Biochemist: The target is a PHOS32-like universal stress protein from Haliotis, or possibly one domain of it: MAEKSATSGSRVVVVALDGSEFSQNAFNWYKEHIYRPDDFVIAVHSPEYHHCLNAGHERPDIKQVVDQMEQEQQKKNKMLEGFSALLSDAGMTGKVKSVIGNPGEVIVRIADEENASMIITGARGIGKIRRTLLGSVSDYIVHHSHVPVTVCRR

The starting binder is a nanobody: QVQLQESGGGLVQAGGSLRLSCAASGRTSSINEMGWFRQAPGKEREFVAAVFLSGGRTYYADSVKGRFTISRDNAKNTVFLQMNSLKPEDTAVYYCAGSTEFFVYYKHNFMDYWGKGTQVTVSS

This is the structural model for those sequences.
Amino acid sequence: MAEKSATSGSRVVVVALDGSEFSQNAFNWYKEHIYRPDDFVIAVHSPEYHHCLNAGHERPDIKQVVDQMEQEQQKKNKMLEGFSALLSDAGMTGKVKSVIGNPGEVIVRIADEENASMIITGARGIGKIRRTLLGSVSDYIVHHSHVPVTVCRR
Amino acid sequence: QVQLQESGGGLVQAGGSLRLSCAASGRTSSINEMGWFRQAPGKEREFVAAVFLSGGRTYYADSVKGRFTISRDNAKNTVFLQMNSLKPEDTAVYYCAGSTEFFVYYKHNFMDYWGKGTQVTVSS
Repeated sequence: MAEKSATSGSRVVVVALDGSEFSQNAFNWYKEHIYRPDDFVIAVHSPEYHHCLNAGHERPDIKQVVDQMEQEQQKKNKMLEGFSALLSDAGMTGKVKSVIGNPGEVIVRIADEENASMIITGARGIGKIRRTLLGSVSDYIVHHSHVPVTVCRR
Repeated sequence: QVQLQESGGGLVQAGGSLRLSCAASGRTSSINEMGWFRQAPGKEREFVAAVFLSGGRTYYADSVKGRFTISRDNAKNTVFLQMNSLKPEDTAVYYCAGSTEFFVYYKHNFMDYWGKGTQVTVSS
């Protein structure tokens, strides 16, 4: 029932990136072992929106909140440019998306919206989790994805 | 909504130079990438150059590398295309475009916002 002709003939691959070594290793593994030259690669970064934390203060003024939000935006954009460089340096066709929300839910939703053929993710993110083999984001993706998921352990 | 306004086009002799400008207005904080495309009569619109607005990383079509330079002035939400060593083959309408995403390969149907275009004519 899909009446729209998106990237006809191209395989669409979603790669979850969060700036951690695990996500970069997952990207490198995809590049070396799965990647095809016709792939359209969508690198998805999903930061959770963080309000200004009360670092001992109840209500920061509006100027402080705006300044903090601008600094966070600059950091995010710099990280996204780094992700774009990863794709460009690999000679890949694609784009980088940053969508605020719950990372696992965002990645699955984008894979559905983009009609992805697969999702590539690392087993863990920035935080270290010793109680499980999978971090919370990769665990969500594995359980809720409608397409194949490759989880790279290292 | 975002509006893009080009300026700087015109007639120039082969070997000459022109500088195009594109001013963005409206909700420009959502724009992450701006660039230039061109369309010659009877041809499809093609990518020329793009720049990421936050970090300044640039991309160029092979046909213009070394001759054209894209740059930005974030204080004025303006992007420039310096075109040197112009050839008759560079004759086209040049369109400014903007995207809310970070593309690493460029087709016109990926850009969210477009200007009305400015004519560049390079005479022999």

How does it sit on the target?

Structural biologist: It has no position that can be trusted. Every structure and outcome here is computed, and none rests on a binding measurement. Numbering runs sequentially along each chain, without an antibody scheme. Each step is compared with the reference, the best design up to that point.

Biochemist: The first step changes the binder's CDR3 loop: lysine in place of Tyr105 and tyrosine in place of Phe110. What happens?

Structural biologist: The predicted effect is positive, and this becomes the reference. A defined pose appears, with Lys105 against the target's Thr93 and Tyr110 against its Phe40. The replacements come together, so neither can take the credit alone.

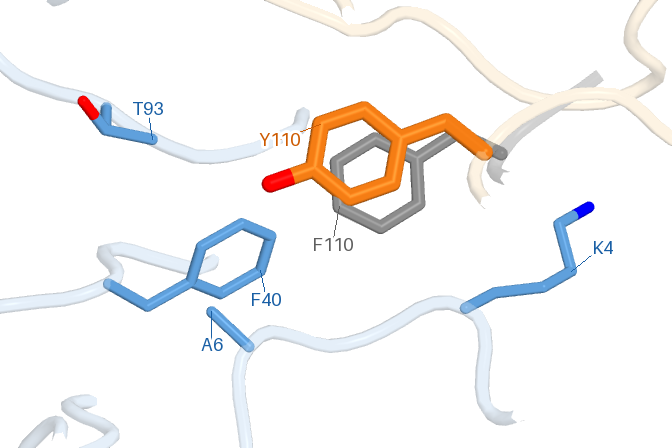
Tyrosine in place of Phe110 near the target's Phe40 and Thr93, with the old side chain gray, the new one orange and target residues blue. Throughout, dashed lines are the polar contacts of just the one model drawn; the description keeps to bonds found in a majority of the models.

Biochemist: What about serine in place of Tyr110?

Structural biologist: Predicted affinity is about the same, so tyrosine stays. Serine loses the contact with Phe40 and forms no lasting substitute, which suggests that the ring's packing contributes little.

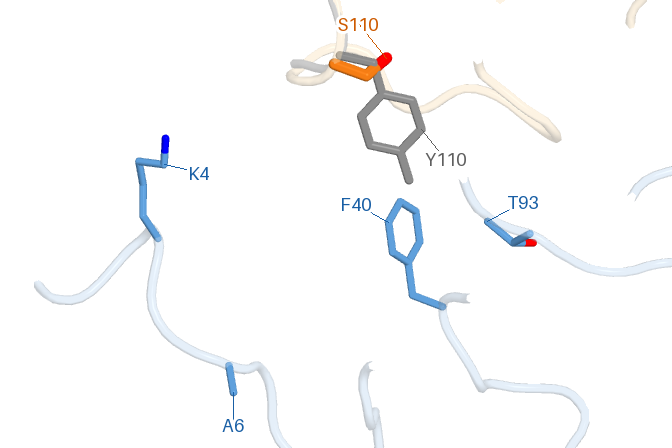
Serine in place of Tyr110, with the target's Lys4, Phe40 and Thr93.

Biochemist: And proline in place of Glu101, with arginine in place of Lys105?

Structural biologist: That design is far less likely to bind, by the model, and has no reliable pose. Glu101, in CDR3, forms salt bridges with the target's Lys4, Lys95 and Lys97. Proline removes that charge and constrains the backbone, a plausible cause, though arginine could also disturb the contact with Thr93.

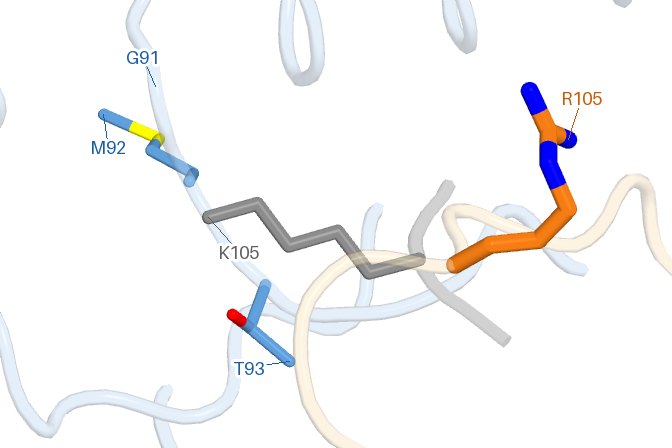
Arginine in place of Lys105, beside the target's Gly91, Met92 and Thr93.

Biochemist: Staying in CDR3, how does serine in place of Val104 fare?

Structural biologist: It is predicted to boost binding and is carried forward. Valine packs against the target's Ser84, Leu87, Ser88 and Gly94, with a backbone hydrogen bond to Gly94. Serine keeps that bond and adds others, including two from its hydroxyl to the backbone of Met92 and Gly94. Those probably outweigh losses elsewhere, such as the salt bridge from Glu101 to Lys97.

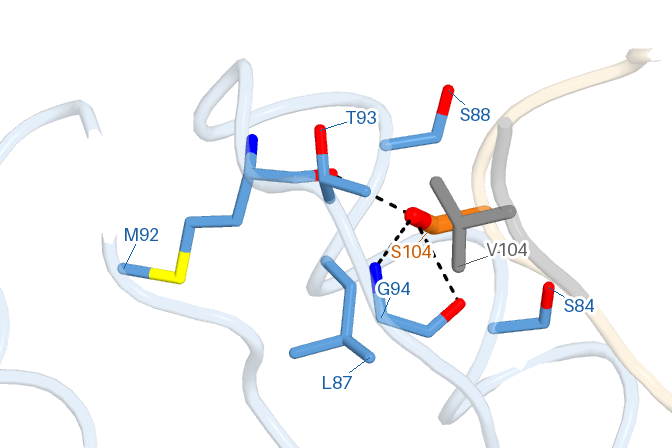
Serine in place of Val104, among the target's Leu87, Ser88, Met92 and Gly94.

Biochemist: What does tryptophan in place of Phe102 do?

Structural biologist: Predicted affinity is lower. This CDR3 phenylalanine lies against the target's helical Asn77, Leu80 and Glu81, and against Val96 on a strand. Tryptophan retains the backbone hydrogen bond to Val96 but packs only on Leu80, so the larger ring may fit less well.

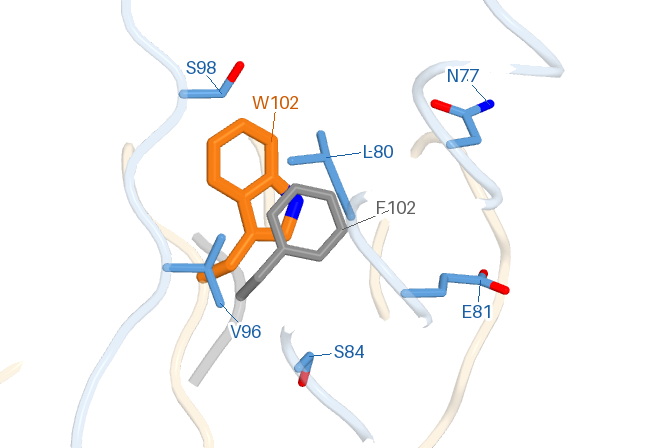
Tryptophan in place of Phe102, near the target's Asn77, Leu80, Glu81 and Val96.

Biochemist: How about asparagine in place of Ser104?

Structural biologist: The predicted effect is strongly negative, and the binder no longer settles in one place. Asparagine can form hydrogen bonds, but its longer side chain probably cannot reproduce serine's close approach to the backbone of Met92 and Gly94.

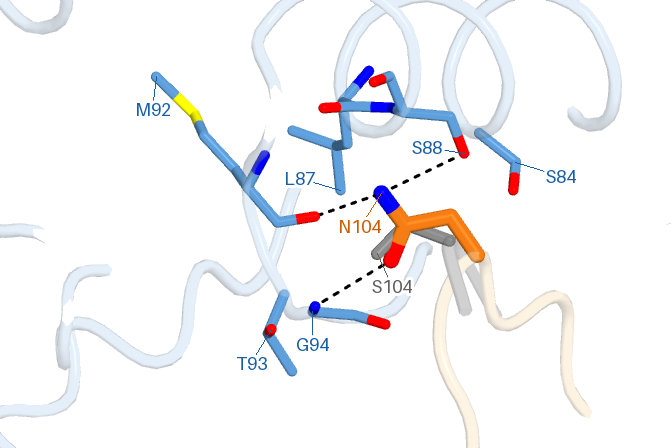
Asparagine in place of Ser104, with the target's Leu87, Met92 and Gly94.

Biochemist: And arginine in place of Ser104?

Structural biologist: It is expected to be a much weaker binder, again without a dependable pose. The space beside the target's Leu87 and Ser88 appears too tight for a long, charged side chain.

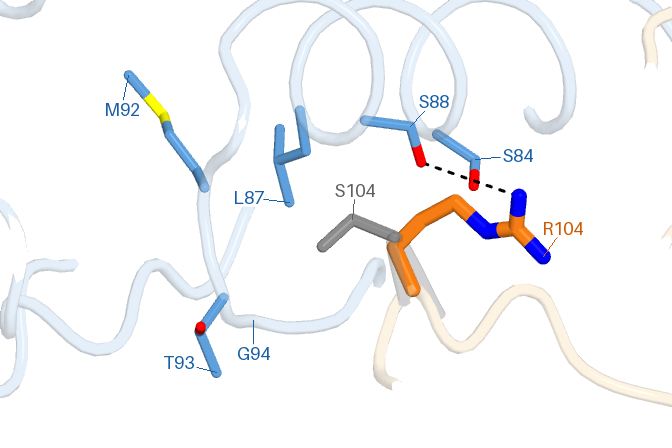
Arginine in place of Ser104, with the target's Leu87, Ser88 and Gly94.

Biochemist: What follows from lysine in place of Tyr110?

Structural biologist: It is predicted to diminish binding sharply, leaving the pose uncertain. Tyr110 now only grazes the target's Lys4, Phe40 and Thr93, and serine is tolerated in an earlier design, so lost packing is an unlikely cause. Repulsion from Lys4 is one possibility.

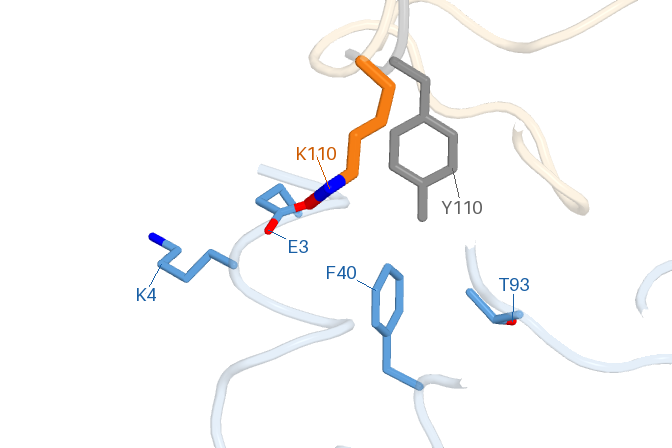
Lysine in place of Tyr110, near the target's Glu3, Lys4 and Phe40.

Biochemist: Suppose we have aspartate in place of Gly55, in CDR2, and tyrosine in place of Met111, in CDR3?

Structural biologist: Predicted affinity is far lower, with no convincing pose. Gly55 hydrogen-bonds through its backbone to the target's Glu81, which could repel an aspartate. Met111 has no consistent target contact, but its replacement might alter the loop, so the cause remains open.

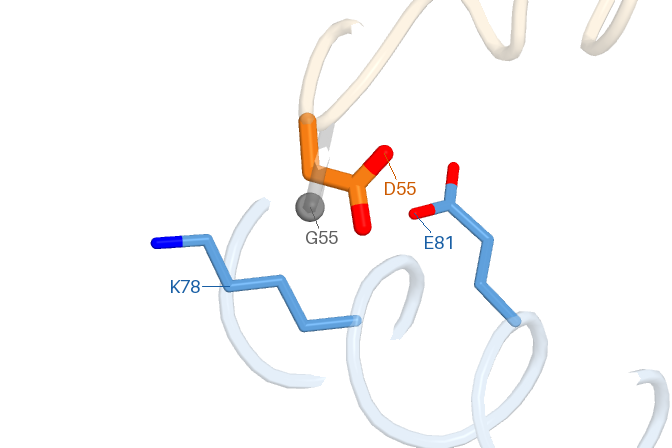
Aspartate in place of Gly55, beside the target's Lys78 and Glu81.

Biochemist: Also in CDR2, what about methionine in place of Leu53?

Structural biologist: The predicted effect is neutral, and leucine remains. Both side chains merely brush the target's Glu81, so this hydrophobic exchange seems to have little to act on.

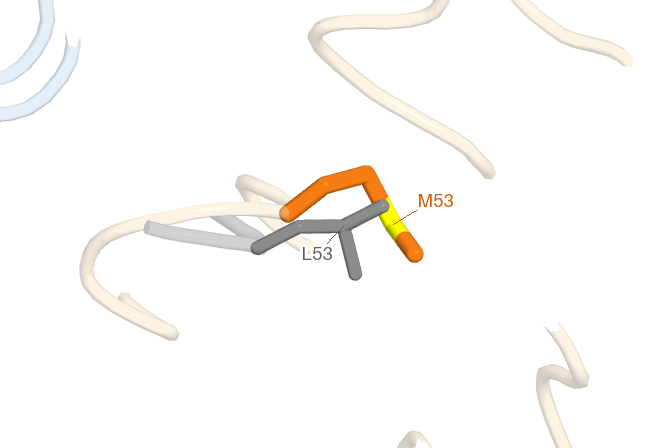
Methionine in place of Leu53, with no target residue near enough to draw.

Biochemist: How does the binder respond to threonine in place of Arg57, tryptophan in place of Phe102 and tyrosine in place of Phe103?

Structural biologist: It is less likely to bind, by the model. In CDR2, position 57 trades packing on the target's Ala85 for a hydrogen bond to Glu81, while Ser54 loses its bond to Asn77. Trp102 keeps phenylalanine's contacts, and Tyr103 adds one with Phe40. These contacts do not clearly explain the decline, though tryptophan is also unfavorable alone.

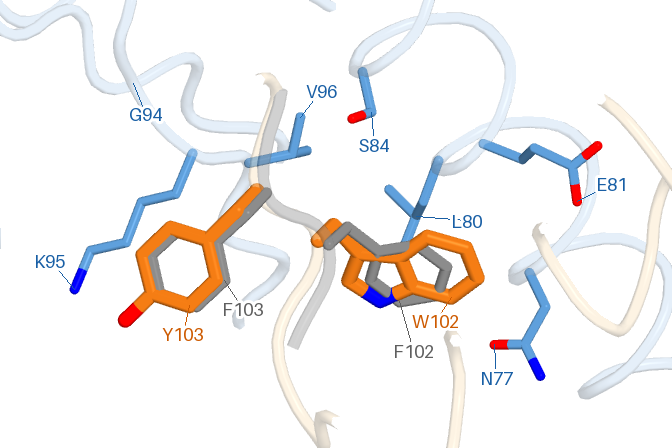
Tryptophan in place of Phe102 and tyrosine in place of Phe103, near the target's Leu80, Lys95 and Val96.

Biochemist: And proline in place of Gly55?

Structural biologist: The predicted effect is heavily negative, and no clear pose survives. Proline lacks the backbone NH that glycine can offer the target's Glu81, and its ring may also distort the CDR2 turn.

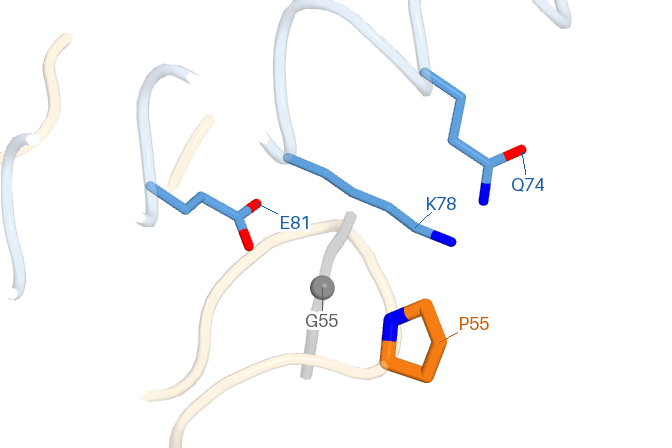
Proline in place of Gly55, overlaid on the reference pose near the target's Gln74, Lys78 and Glu81.

Biochemist: What about tyrosine in place of both Phe102 and Phe103, with threonine in place of Ser104?

Structural biologist: This is expected to be a stronger binder and becomes the reference. Tyr102 retains the target's Leu80 and Val96 but leaves Asn77 and Glu81, while Tyr103 reaches Phe40 as well as Lys95. Thr104 preserves the hydrogen bonds to Met92 and Gly94. In CDR2, Ser54 loses its hydrogen bonds, but the backbones of Gly56 and Arg57 now bond to Glu81, and the arginine also bonds to Ser88.

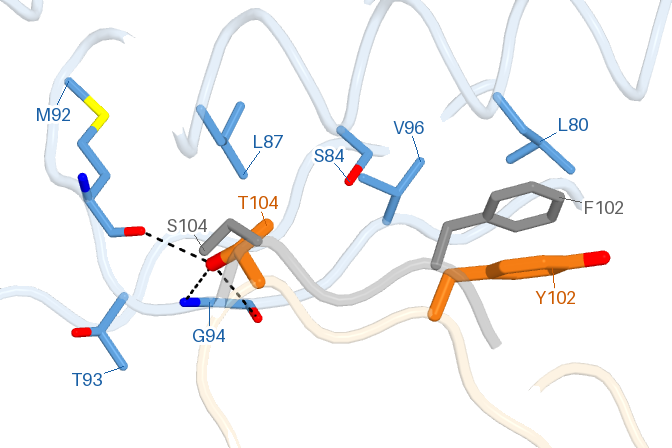
Threonine in place of Ser104 and tyrosine in place of Phe102, with the target's Leu80, Leu87, Gly94 and Val96.

Biochemist: What if we keep those tyrosines, with serine in place of Thr104?

Structural biologist: Predicted affinity is lower, so threonine itself helps in this setting. Serine makes the same bonds to Met92 and Gly94, but the new ones from Gly56 and Arg57 disappear. Threonine's extra methyl may seat the loop in a way that also suits CDR2.

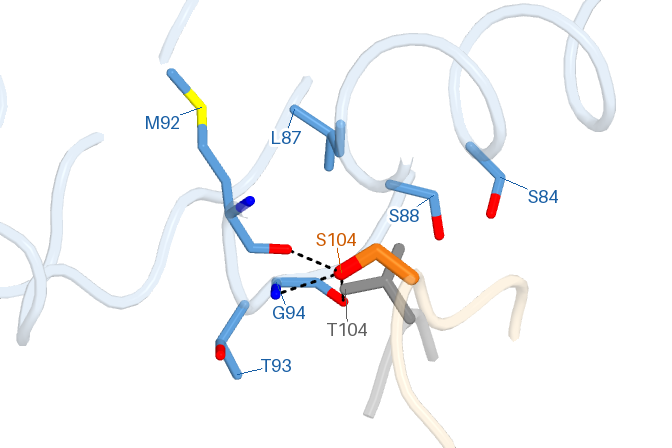
Serine in place of Thr104, among the target's Leu87, Ser88, Met92 and Gly94.

Biochemist: Now take arginine in place of Ser54, aspartate in place of Tyr59 and histidine in place of Thr104.

Structural biologist: Together they are predicted to diminish binding greatly, and the pose becomes unreliable. In the reference, Ser54 touches the target's Asn77, while Tyr59, also in CDR2, hydrogen-bonds to Ser84 and rests on Ser88. Any of the replacements could be responsible, although histidine fits the pattern of larger residues faring poorly at 104.

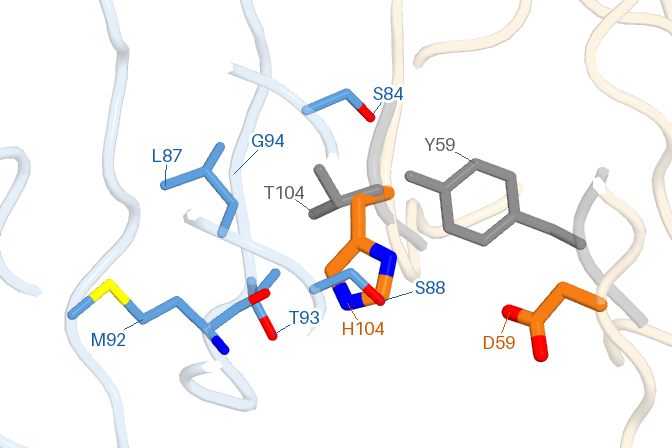
Histidine in place of Thr104 and aspartate in place of Tyr59, near the target's Ser84, Ser88 and Gly94.

Biochemist: How does tryptophan in place of Tyr102 compare?

Structural biologist: It is much less likely to bind, by the model. The ring adds packing on the target's Asn77 and Glu81, yet Arg57 loses its bonds to Glu81 and Ser88, and Glu101 its salt bridge to Lys95. Accommodating the bulk may cost more elsewhere than it gains locally.

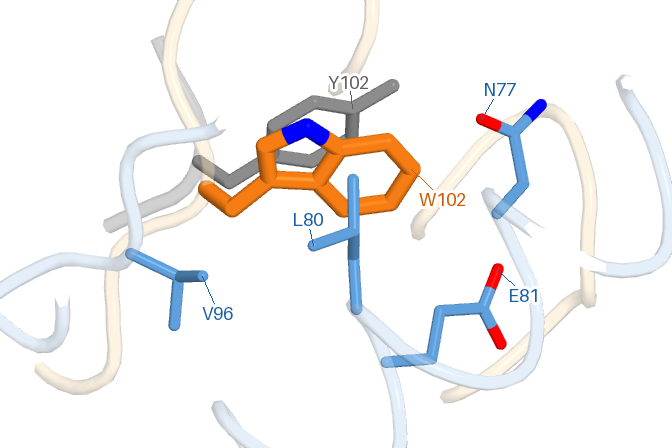
Tryptophan in place of Tyr102, with the target's Asn77, Leu80, Glu81 and Val96.

Biochemist: And methionine in place of Arg57?

Structural biologist: Predicted affinity is higher, making this the reference. Methionine keeps the backbone bond to the target's Glu81 and the packing on Glu81, Ser84 and Ala85. Arginine's bond to Ser88 goes, as does Gly55's to Glu81, while Tyr59 gains one to the backbone of Ser84. An uncharged chain may cover this helix without the cost of partly burying a charge.

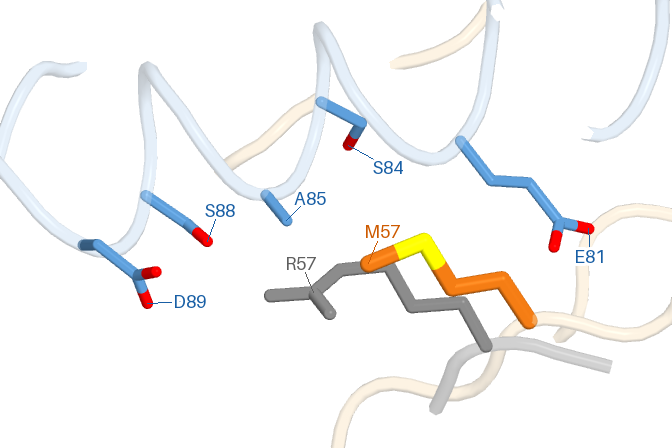
Methionine in place of Arg57, by the target's Glu81, Ser84, Ala85 and Ser88.

Biochemist: What about histidine in place of Phe52, in CDR2, with phenylalanine in place of Tyr102?

Structural biologist: The pair has a negative predicted effect. Phe52 packs against the target's Glu81 and Ser84, whereas histidine hardly reaches Ser84, and the backbone bonds from Ser54, Gly56 and Met57 are lost. Position 102 keeps its contacts, which points toward histidine without isolating it.

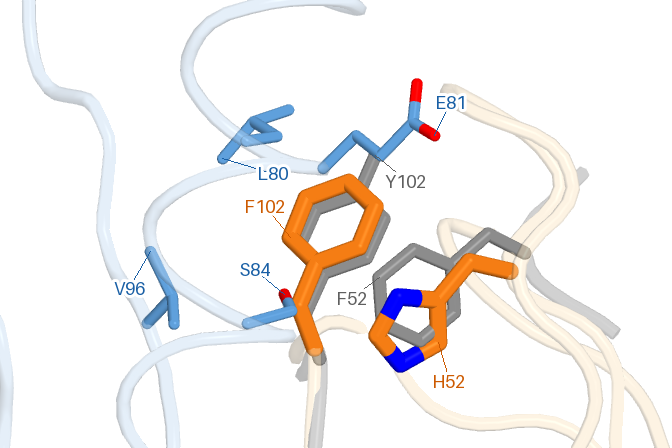
Phenylalanine in place of Tyr102 and histidine in place of Phe52, near the target's Leu80, Glu81, Ser84 and Val96.

Biochemist: Which design comes out best overall?

Structural biologist: The one carrying Met57, Tyr102, Tyr103, Thr104, Lys105 and Tyr110: QVQLQESGGGLVQAGGSLRLSCAASGRTSSINEMGWFRQAPGKEREFVAAVFLSGGMTYYADSVKGRFTISRDNAKNTVFLQMNSLKPEDTAVYYCAGSTEYYTKYKHNYMDYWGKGTQVTVSS

Its predicted affinity is far higher than that of the starting design, and its interface is modelled with confidence.

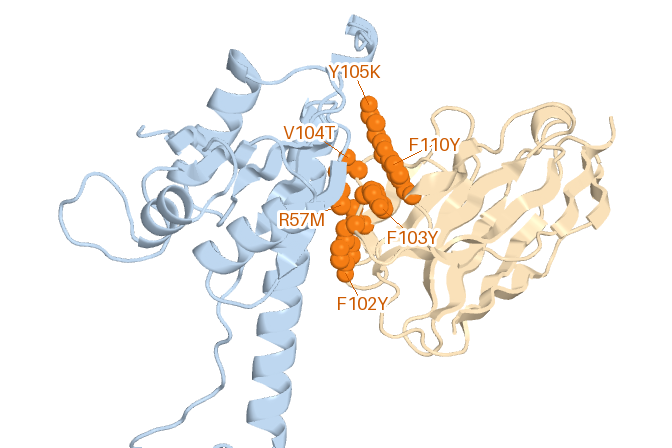
The whole final complex, with the target pale blue, the binder pale orange and side chains that differ from the start as orange spheres.

Biochemist: So what does this target want from a binder?

Structural biologist: The predictions favor a CDR3 that pairs its backbone with the target's Gly94 and Val96. Binder position 104 suits a small hydroxyl side chain, preferably threonine, bonding to the backbone of Met92 and Gly94. Beside it, the favored design has single aromatic rings at 102, against Leu80, and 103, against Phe40 and Lys95. Glu101 meets Lys95 and Lys97, despite the nearby like charge of Glu114, while Lys105 bonds to the backbone of Gly91.

In CDR2, they favor covering the target helix with Phe52, an uncharged Met57 and Tyr59, while offering backbone hydrogen bonds to Asn77 and Glu81. They weigh against anything much larger than threonine at 104, tryptophan at 102, lysine at 110, and proline or possibly aspartate at 55.